Designing a minibinder for a bacterial EpsI domain protein

The target is a bacterial methanolan biosynthesis EpsI domain-containing protein.

Target sequence: MLLTSVLVHFLSYDKYYEAEAGIRAVKNIPLEFGQWQGKDITLDERIYKILETRSIINRAYRGKNGQEVLLSIVYYPETKVDFHSPEGCLAGRGIQISKSAQTINLTYNKNKVKINLNRLIRQHGGSNELIYYFYKAGDFFGKNYIRMRLNLALNKFGRKERNGSLIRVSSPVFGKDYKSASIILTGFIEDLYPYLYKYL

Starting minibinder: PKWNPRMREDIKELIKVYREKGDEYAPPIAGFLRLYGFSEEVIREFFDYARNVPDDPALEAEFLEWLRRNQQQ

Predicted complex (target, then binder):
């Protein structure tokens, strides 16, 4: 029995609005920006319909020096109360997940920007992966789902309605070099930030 | 929905948000408390607690336990 968030999502009439918002957001996030060259990862459509969650972007990006970053952007509609956290979806047999909080610092238009995010280390066999994820709703960028939901609810009454989103980026960790992976993900988020700020 | 560790942590965050942002956030906070199965009377007590009681882990633990006992089924 396999469950994918995509299959459930497309079978729900209440999810129609979310599909349209997802299509618009995908059009504005470029496949090429800064040093990054990306391609969409096509998932089986049955996977898109499971778990009442819609991924609007799944992409593999490569940097000019061979850095690898996977990008996932997922919608959270204002009415959804339950959701699966990324760490819950990533765990499995022989897989270990550790979670911590992280603040990254970046620059946008000469202004200092801080993003509080969730840091996951995923270990499977000899392979390690560093994952950063955070939520966005309007001007809110942060690690906490309930705060994102509160910001989304408040913005609806202000008539500047936007969807809530989960942004996840990941990079392989070679050996125990978490510092290099962290630098890669922070730089990627910095390069991506103008598009998140402007279009999500 | 029954009381669980996730709901407890969500409620702790709602307390923090109210203390940080004030009444601007009261309507959406009340909305989540209704979804968690609290009566309007208990929701009023939530805001009275968040407004008037100092930020102390022991007092918060007592209040969260009180909320658990007063959750409607």
């Amino acid at each position: 029995m396999l469950l994918t968030s995509v299959l459930v999502h497309f079978l729900s009439y209440d999810k129609y609005y979310e599909a349209e918002a997802g299509i618009r957001a995908v059009k504005n996030i470029p496949l090429e920006f800064g040093q990054w060259q990306g391609k969409d990862i096509t998932l089986d459509e049955r996977i898109y319909k499971i778990l009442e969650t819609r991924s609007i972007i799944n992409r593999a990006y490569r940097g000019k020096n061979g850095q690898e970053v996977l990008l996932s952007i997922v919608y959270y509609p204002e009415t959804k109360v339950d959701f699966h956290s990324p760490e819950g979806c990533l765990a499995g047999r022989g897989i270990q997940i550790s979670k911590s909080a992280q603040t990254i610092n970046l620059t946008y238009n000469k202004n200092k920007v801080k993003i509080n995010l969730n840091r996951l280390i995923r270990q499977h066999g000899g392979s390690n992966e560093l994952i950063y994820y955070f939520y966005k709703a309007g001007d809110f960028f942060g690690k906490n789902y309930i705060r994102m939901r509160l910001n989304l609810a408040l913005n609806k009454f202000g008539r500047k309605e936007r969807n809530g989103s989960l942004i996840r980026v990941s990079s392989p960790v070679f050996g125990k070099d978490y510092k290099s992976a962290s630098i890669i993900l922070t730089g990627f988020i910095e390069d991506l930030y103008p598009y998140l700020y402007k279009y999500l | 929905p029954k009381w669980n560790p996730r709901m407890r942590e969500d409620i702790k965050e709602l307390i923090k948000v109210y203390r940080e942002k004030g009444d601007e956030y009261a309507p959406p906070i009340a909305g989540f408390l209704r979804l968690y199965g609290f009566s309007e009377e208990v929701i009023r007590e939530f805001f009275d607690y968040a407004r008037n009681v100092p930020d102390d882990p022991a007092l918060e633990a007592e209040f969260l336990e009180w909320l658990r006992r007063n959750q409607q089924q």

All structures and binding effects here are computed, and would need experiments to confirm them.

With I11V in the binder, affinity for the target will probably stay put. Position 11 is in the binder's first helix, and neither isoleucine nor the smaller valine makes steady contact with the target. The binder's nearby E13 loses its contact with target I146, at no apparent cost. The starting design remains the running best.

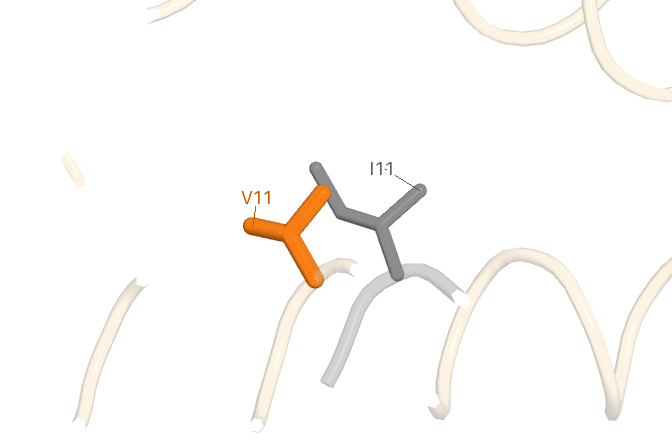
The I11V site, with no target residue near enough to draw; in the close-ups, old side chains are gray, new ones orange and target residues blue. These views use one predicted model apiece and draw its polar contacts as dashes; some don't hold up in repeat predictions, and the text doesn't count them.

Upon L14G/V17A, the complex is predicted to form much less readily. Both positions lie in the first helix, where L14 rests against target I146 and L150, and V17 against target R147 and L150. The mutant cannot be placed on the target with confidence. Shrinking both side chains probably strips away hydrophobic contact, and glycine may also loosen the helix, but the effects of the two edits cannot be separated.

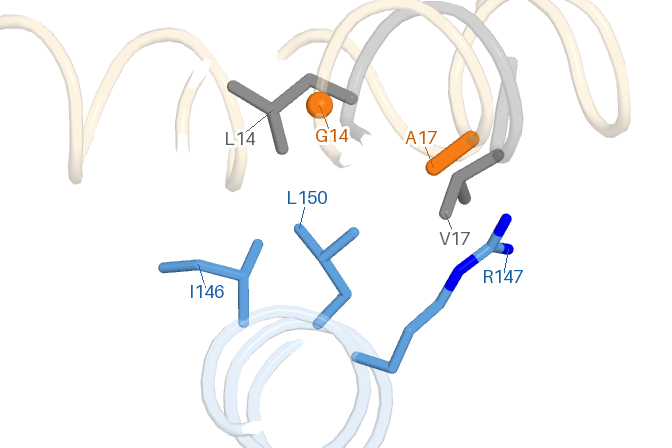
L14G/V17A, with target I146, R147 and L150.

The complex formed by the binder bearing R6T is likely tighter than with the running best. R6, near the start of the first helix, lies against target F83, whereas threonine has no steady partner. Losing a contact does not explain the gain, though shedding a long, positively charged side chain might suit a target surface that has arginines of its own. R6T is carried forward as the new running best.

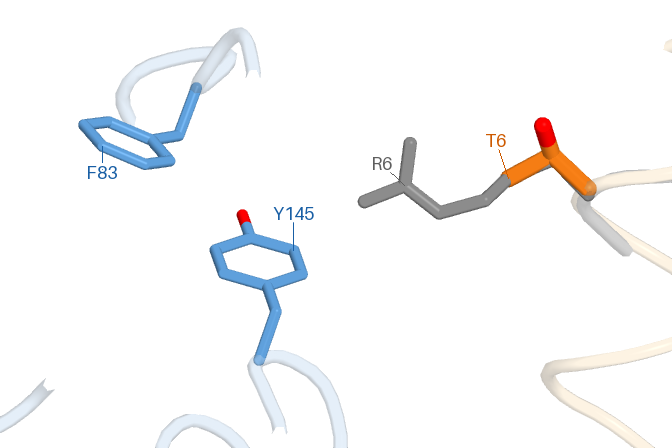
R6T, with target F83 and Y145.

Carrying V53T, the binder probably binds no differently from the running best. Position 53 is in a binder loop and makes no lasting contact with the target as either residue. Threonine is about the size of valine, and its hydroxyl seems to matter little here. The edit is not kept.

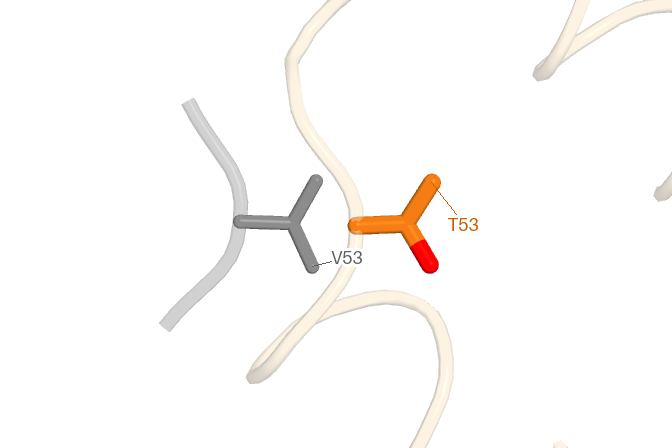
V53T, with no target residue near enough to draw.

The V17K mutant is expected to associate far less readily than the running best. The binder's valine sits against target R147 and L150, and with lysine there is no reliable bound arrangement. A plausible reason is that lysine brings extra length and a positive charge to a spot bordered by an arginine and a hydrophobic leucine.

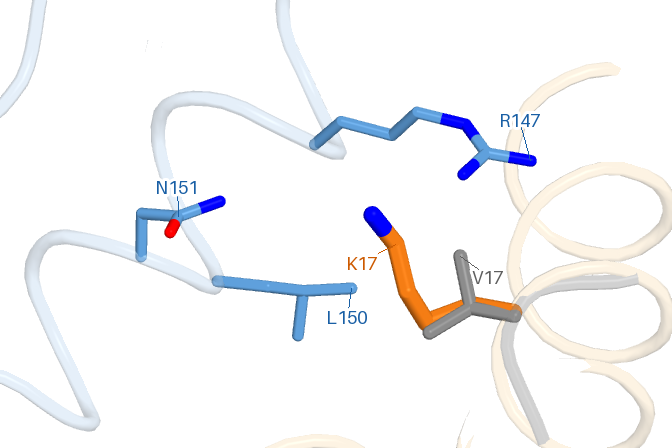
V17K laid onto the earlier design's pose, with target R147, L150 and N151.

V17W gives a much worse predicted binder. Tryptophan keeps the position hydrophobic, yet the model no longer settles on how the proteins meet. Its broad ring probably cannot fit where valine meets target R147 and L150. Taken with the lysine mutant, this suggests that size matters at position 17, whatever the charge.

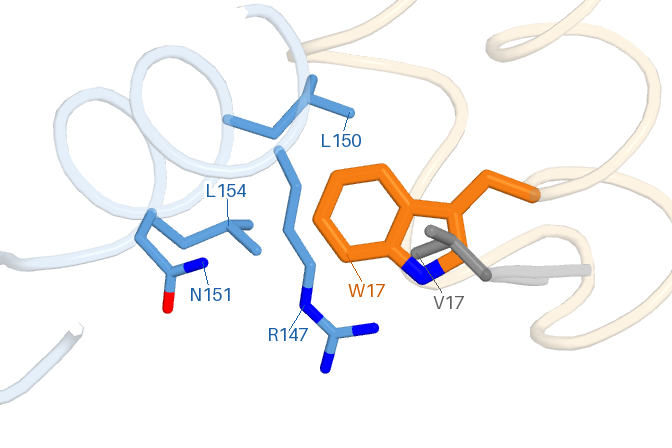
V17W, with target R147, L150, N151 and L154.

With E13S/E20Y, affinity will probably fall sharply. These glutamates sit two turns apart on the binder's first helix and both form salt bridges with target R147, while E13 also touches target N144 and I146. Neither serine nor tyrosine supplies a negative charge, and no convincing complex emerges. Leaving the arginine without its acidic partners is the likely cause, although each edit's share is unknown.

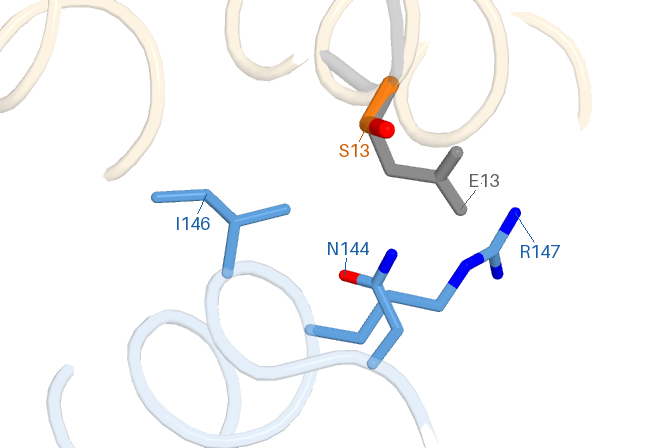
E13S, from the E13S/E20Y mutant laid onto the earlier design's pose, with target N144, I146 and R147.

Upon E20D, the complex is predicted to form less readily. Aspartate preserves the binder's salt bridge to target R147, so the contacts alone do not account for the drop. Being one carbon shorter, it may reach the arginine at a poorer angle, and it is generally less comfortable in a helix. The running best keeps E20.

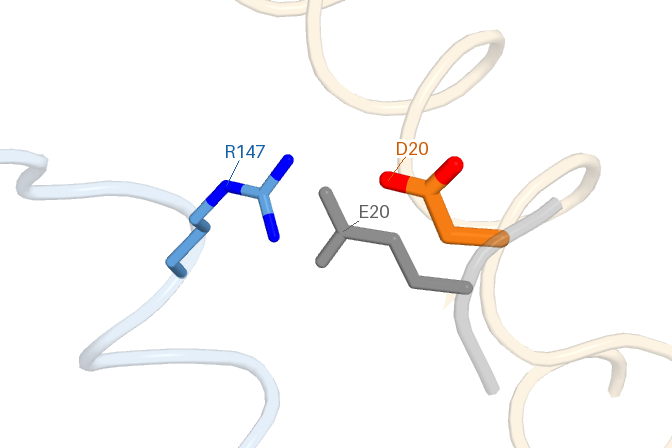
E20D, with target R147.

The complex with the binder bearing E13H/E24L is likely far looser than with the running best. Before the edits, E13 pairs with target R147 and leans on N144 and I146, while E24, in the binder's second helix, only grazes target L154. Afterward, the binder's position is uncertain. Mostly neutral histidine cannot replace the salt bridge, which would fit the E13S/E20Y result, but E13 is not changed alone in either mutant.

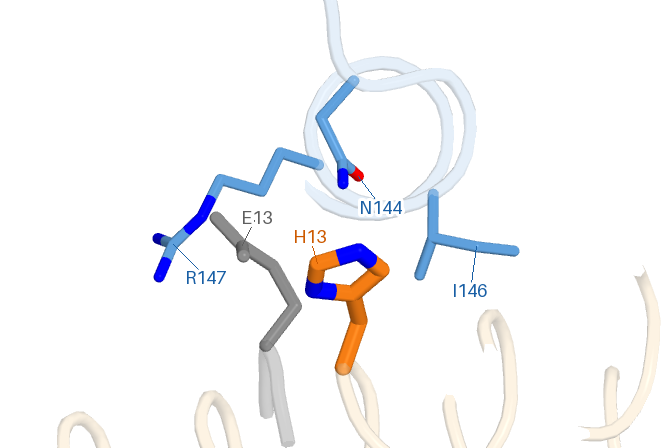
E13H, from the E13H/E24L mutant, with target N144, I146 and R147.

Carrying F32L, the binder is probably weaker than the running best. From the second helix, F32 spans target I146, R149 and L150. Leucine still reaches R149 and L150 but loses I146. It appears that a smaller hydrophobic side chain covers this patch less well than the flat aromatic ring, and F32 stays.

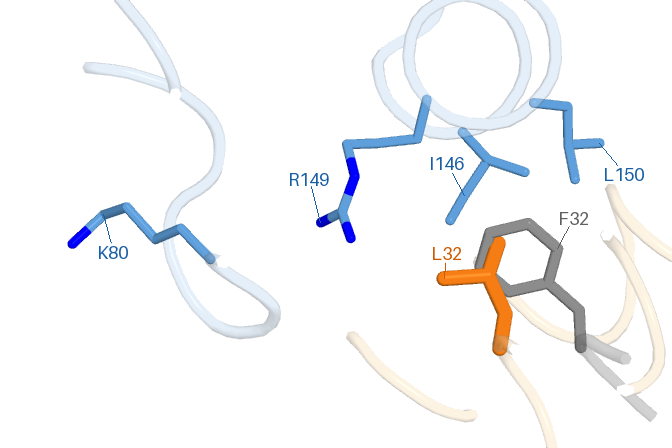
F32L, with target K80, I146, R149 and L150.

The L14H/K16L mutant is expected to associate much less readily than the running best. The binder's L14 nestles against target I146 and L150, whereas K16, on the same helix, only brushes target R147. The mutant has no well-defined place on the target. A polar ring between hydrophobic side chains is the more obvious suspect, though K16L may contribute.

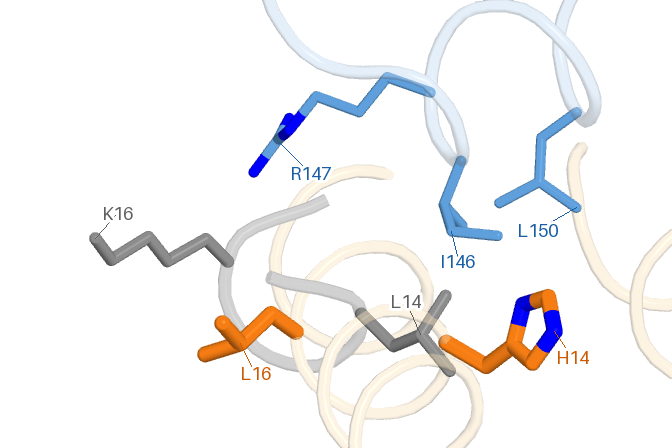
L14H/K16L, with target I146, R147 and L150.

P28L/F32M yields a far worse binder in the prediction. In the running best's second helix, P28 lies against target L150 and L154, and F32 against target I146, R149 and L150. Both replacements are hydrophobic, yet no dependable binding mode is found. Leucine may crowd the space that compact proline fills, and methionine gives up the aromatic ring. Either or both could be responsible.

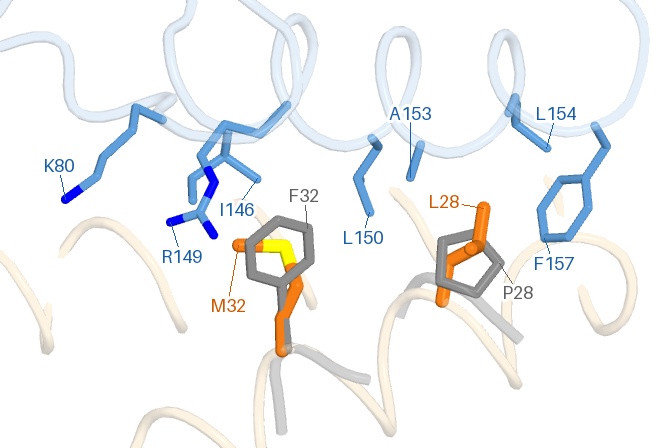
P28L/F32M, with target K80, I146, R149, L150, A153, L154 and F157.

With D10R, affinity will probably drop steeply. D10, in the binder's first helix, touches target I146, and the arginine mutant cannot be positioned reliably. The edit replaces a short acid with a long base, so it could crowd I146 or add unwelcome positive charge near the target's arginines.

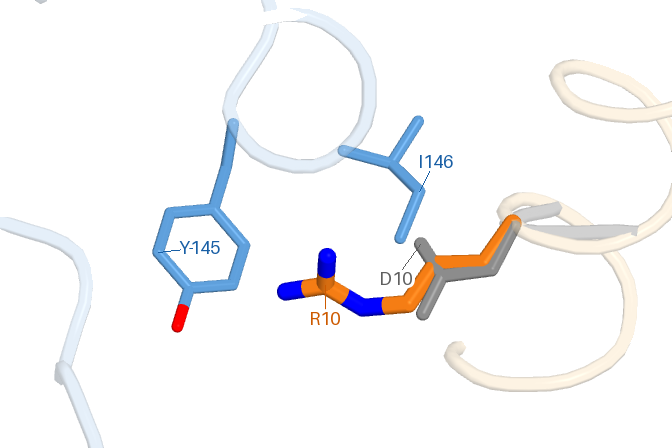
D10R laid onto the earlier design's pose, with target Y145 and I146.

Upon V17L, the complex is predicted to form far less readily. Leucine is only one carbon larger than the binder's valine, but the fit against target R147 and L150 gives way to an uncertain arrangement. Lysine, tryptophan and leucine all reach farther than valine, which points to a tight space that suits a short, branched side chain.

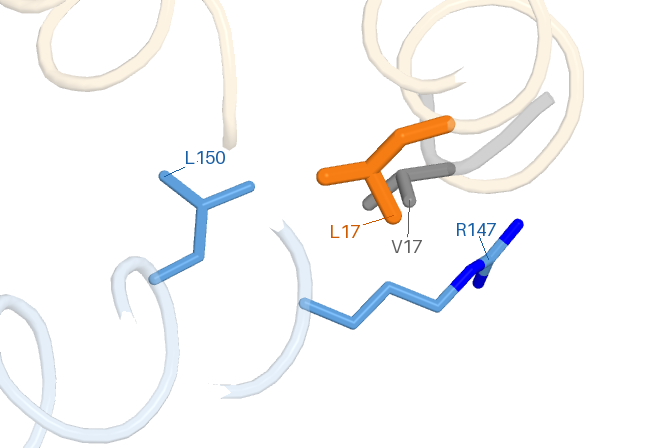
V17L, with target R147 and L150.

The complex with the binder bearing D10E/L14Q is likely much looser than with the running best. The binder's D10 and L14 both meet target I146, and L14 also meets L150. With the pair replaced, the model offers no trustworthy complex. Glutamate keeps the charge but adds length, while glutamine puts a polar amide against hydrophobic residues. Both are plausible liabilities, and this mutant does not tell them apart.

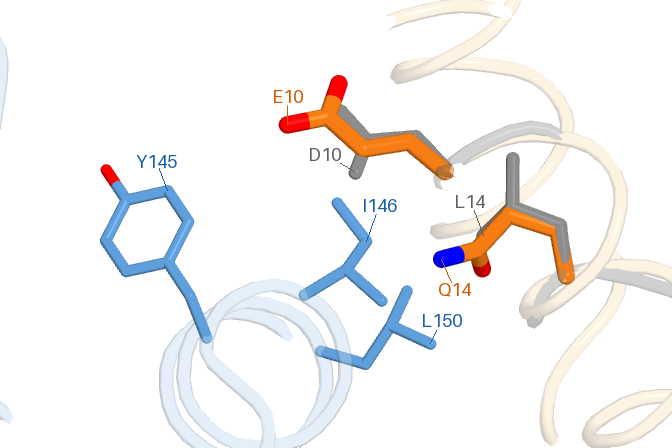
D10E/L14Q laid onto the earlier design's pose, with target Y145, I146 and L150.

Carrying W3F/L14M, the binder is probably stronger than the running best. Position 3, in a loop at the binder's start, has no steady target contact before or after. M14 keeps leucine's contacts with target I146 and L150. Elsewhere, the binder's T6 and D10 now lie against H84 in a target loop, and D10 forms a hydrogen bond with it. Methionine is flexible and, unlike glycine, histidine or glutamine, preserves hydrophobic bulk, so it may let the helix settle toward that loop. Neither edit is tested alone, however, so the credit belongs to the pair. Both are carried forward.

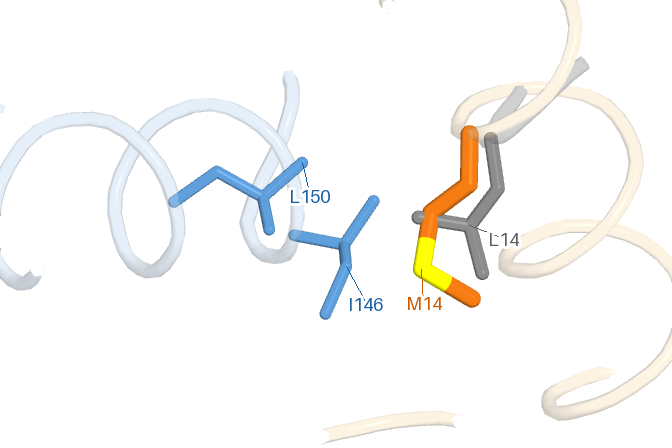
L14M, from the W3F/L14M mutant, with target I146 and L150.

The best design overall is W3F/R6T/L14M. It is predicted to bind far better than the starting design, and its interface is modelled with confidence.

Final minibinder: PKFNPTMREDIKEMIKVYREKGDEYAPPIAGFLRLYGFSEEVIREFFDYARNVPDDPALEAEFLEWLRRNQQQ

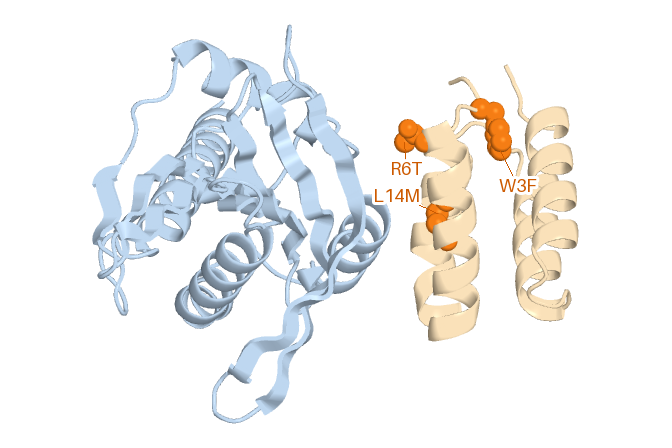
The whole final complex, with the target pale blue, the binder pale orange and side chains that differ from the start as orange spheres.

What the predictions favor against this target is close-fitting hydrophobic cover for the helix bearing I146, L150 and L154. On the binder, that means a hydrophobic side chain at 14, with methionine in the best design, a compact valine at 17 and an aromatic phenylalanine at 32. The binder's I29 and Y25 add to the cover of target L150, and Y25 also meets L154 and hydrogen bonds to N151, though neither position is varied.

Around that patch, the predictions favor glutamates at binder positions 13 and 20 to pair with target R147, with glutamate preferred over aspartate at 20. Threonine at 6 and aspartate at 10 meet target H84 in the best design. They disfavor longer side chains at 17, arginine at 6 or 10, and leucine at 32. Paired edits also counsel against glycine or polar residues at 14, removing the charge at 13, and replacing P28 and F32 together. The conservative edits at 11 and 53, which make no steady target contact, leave predicted binding about the same.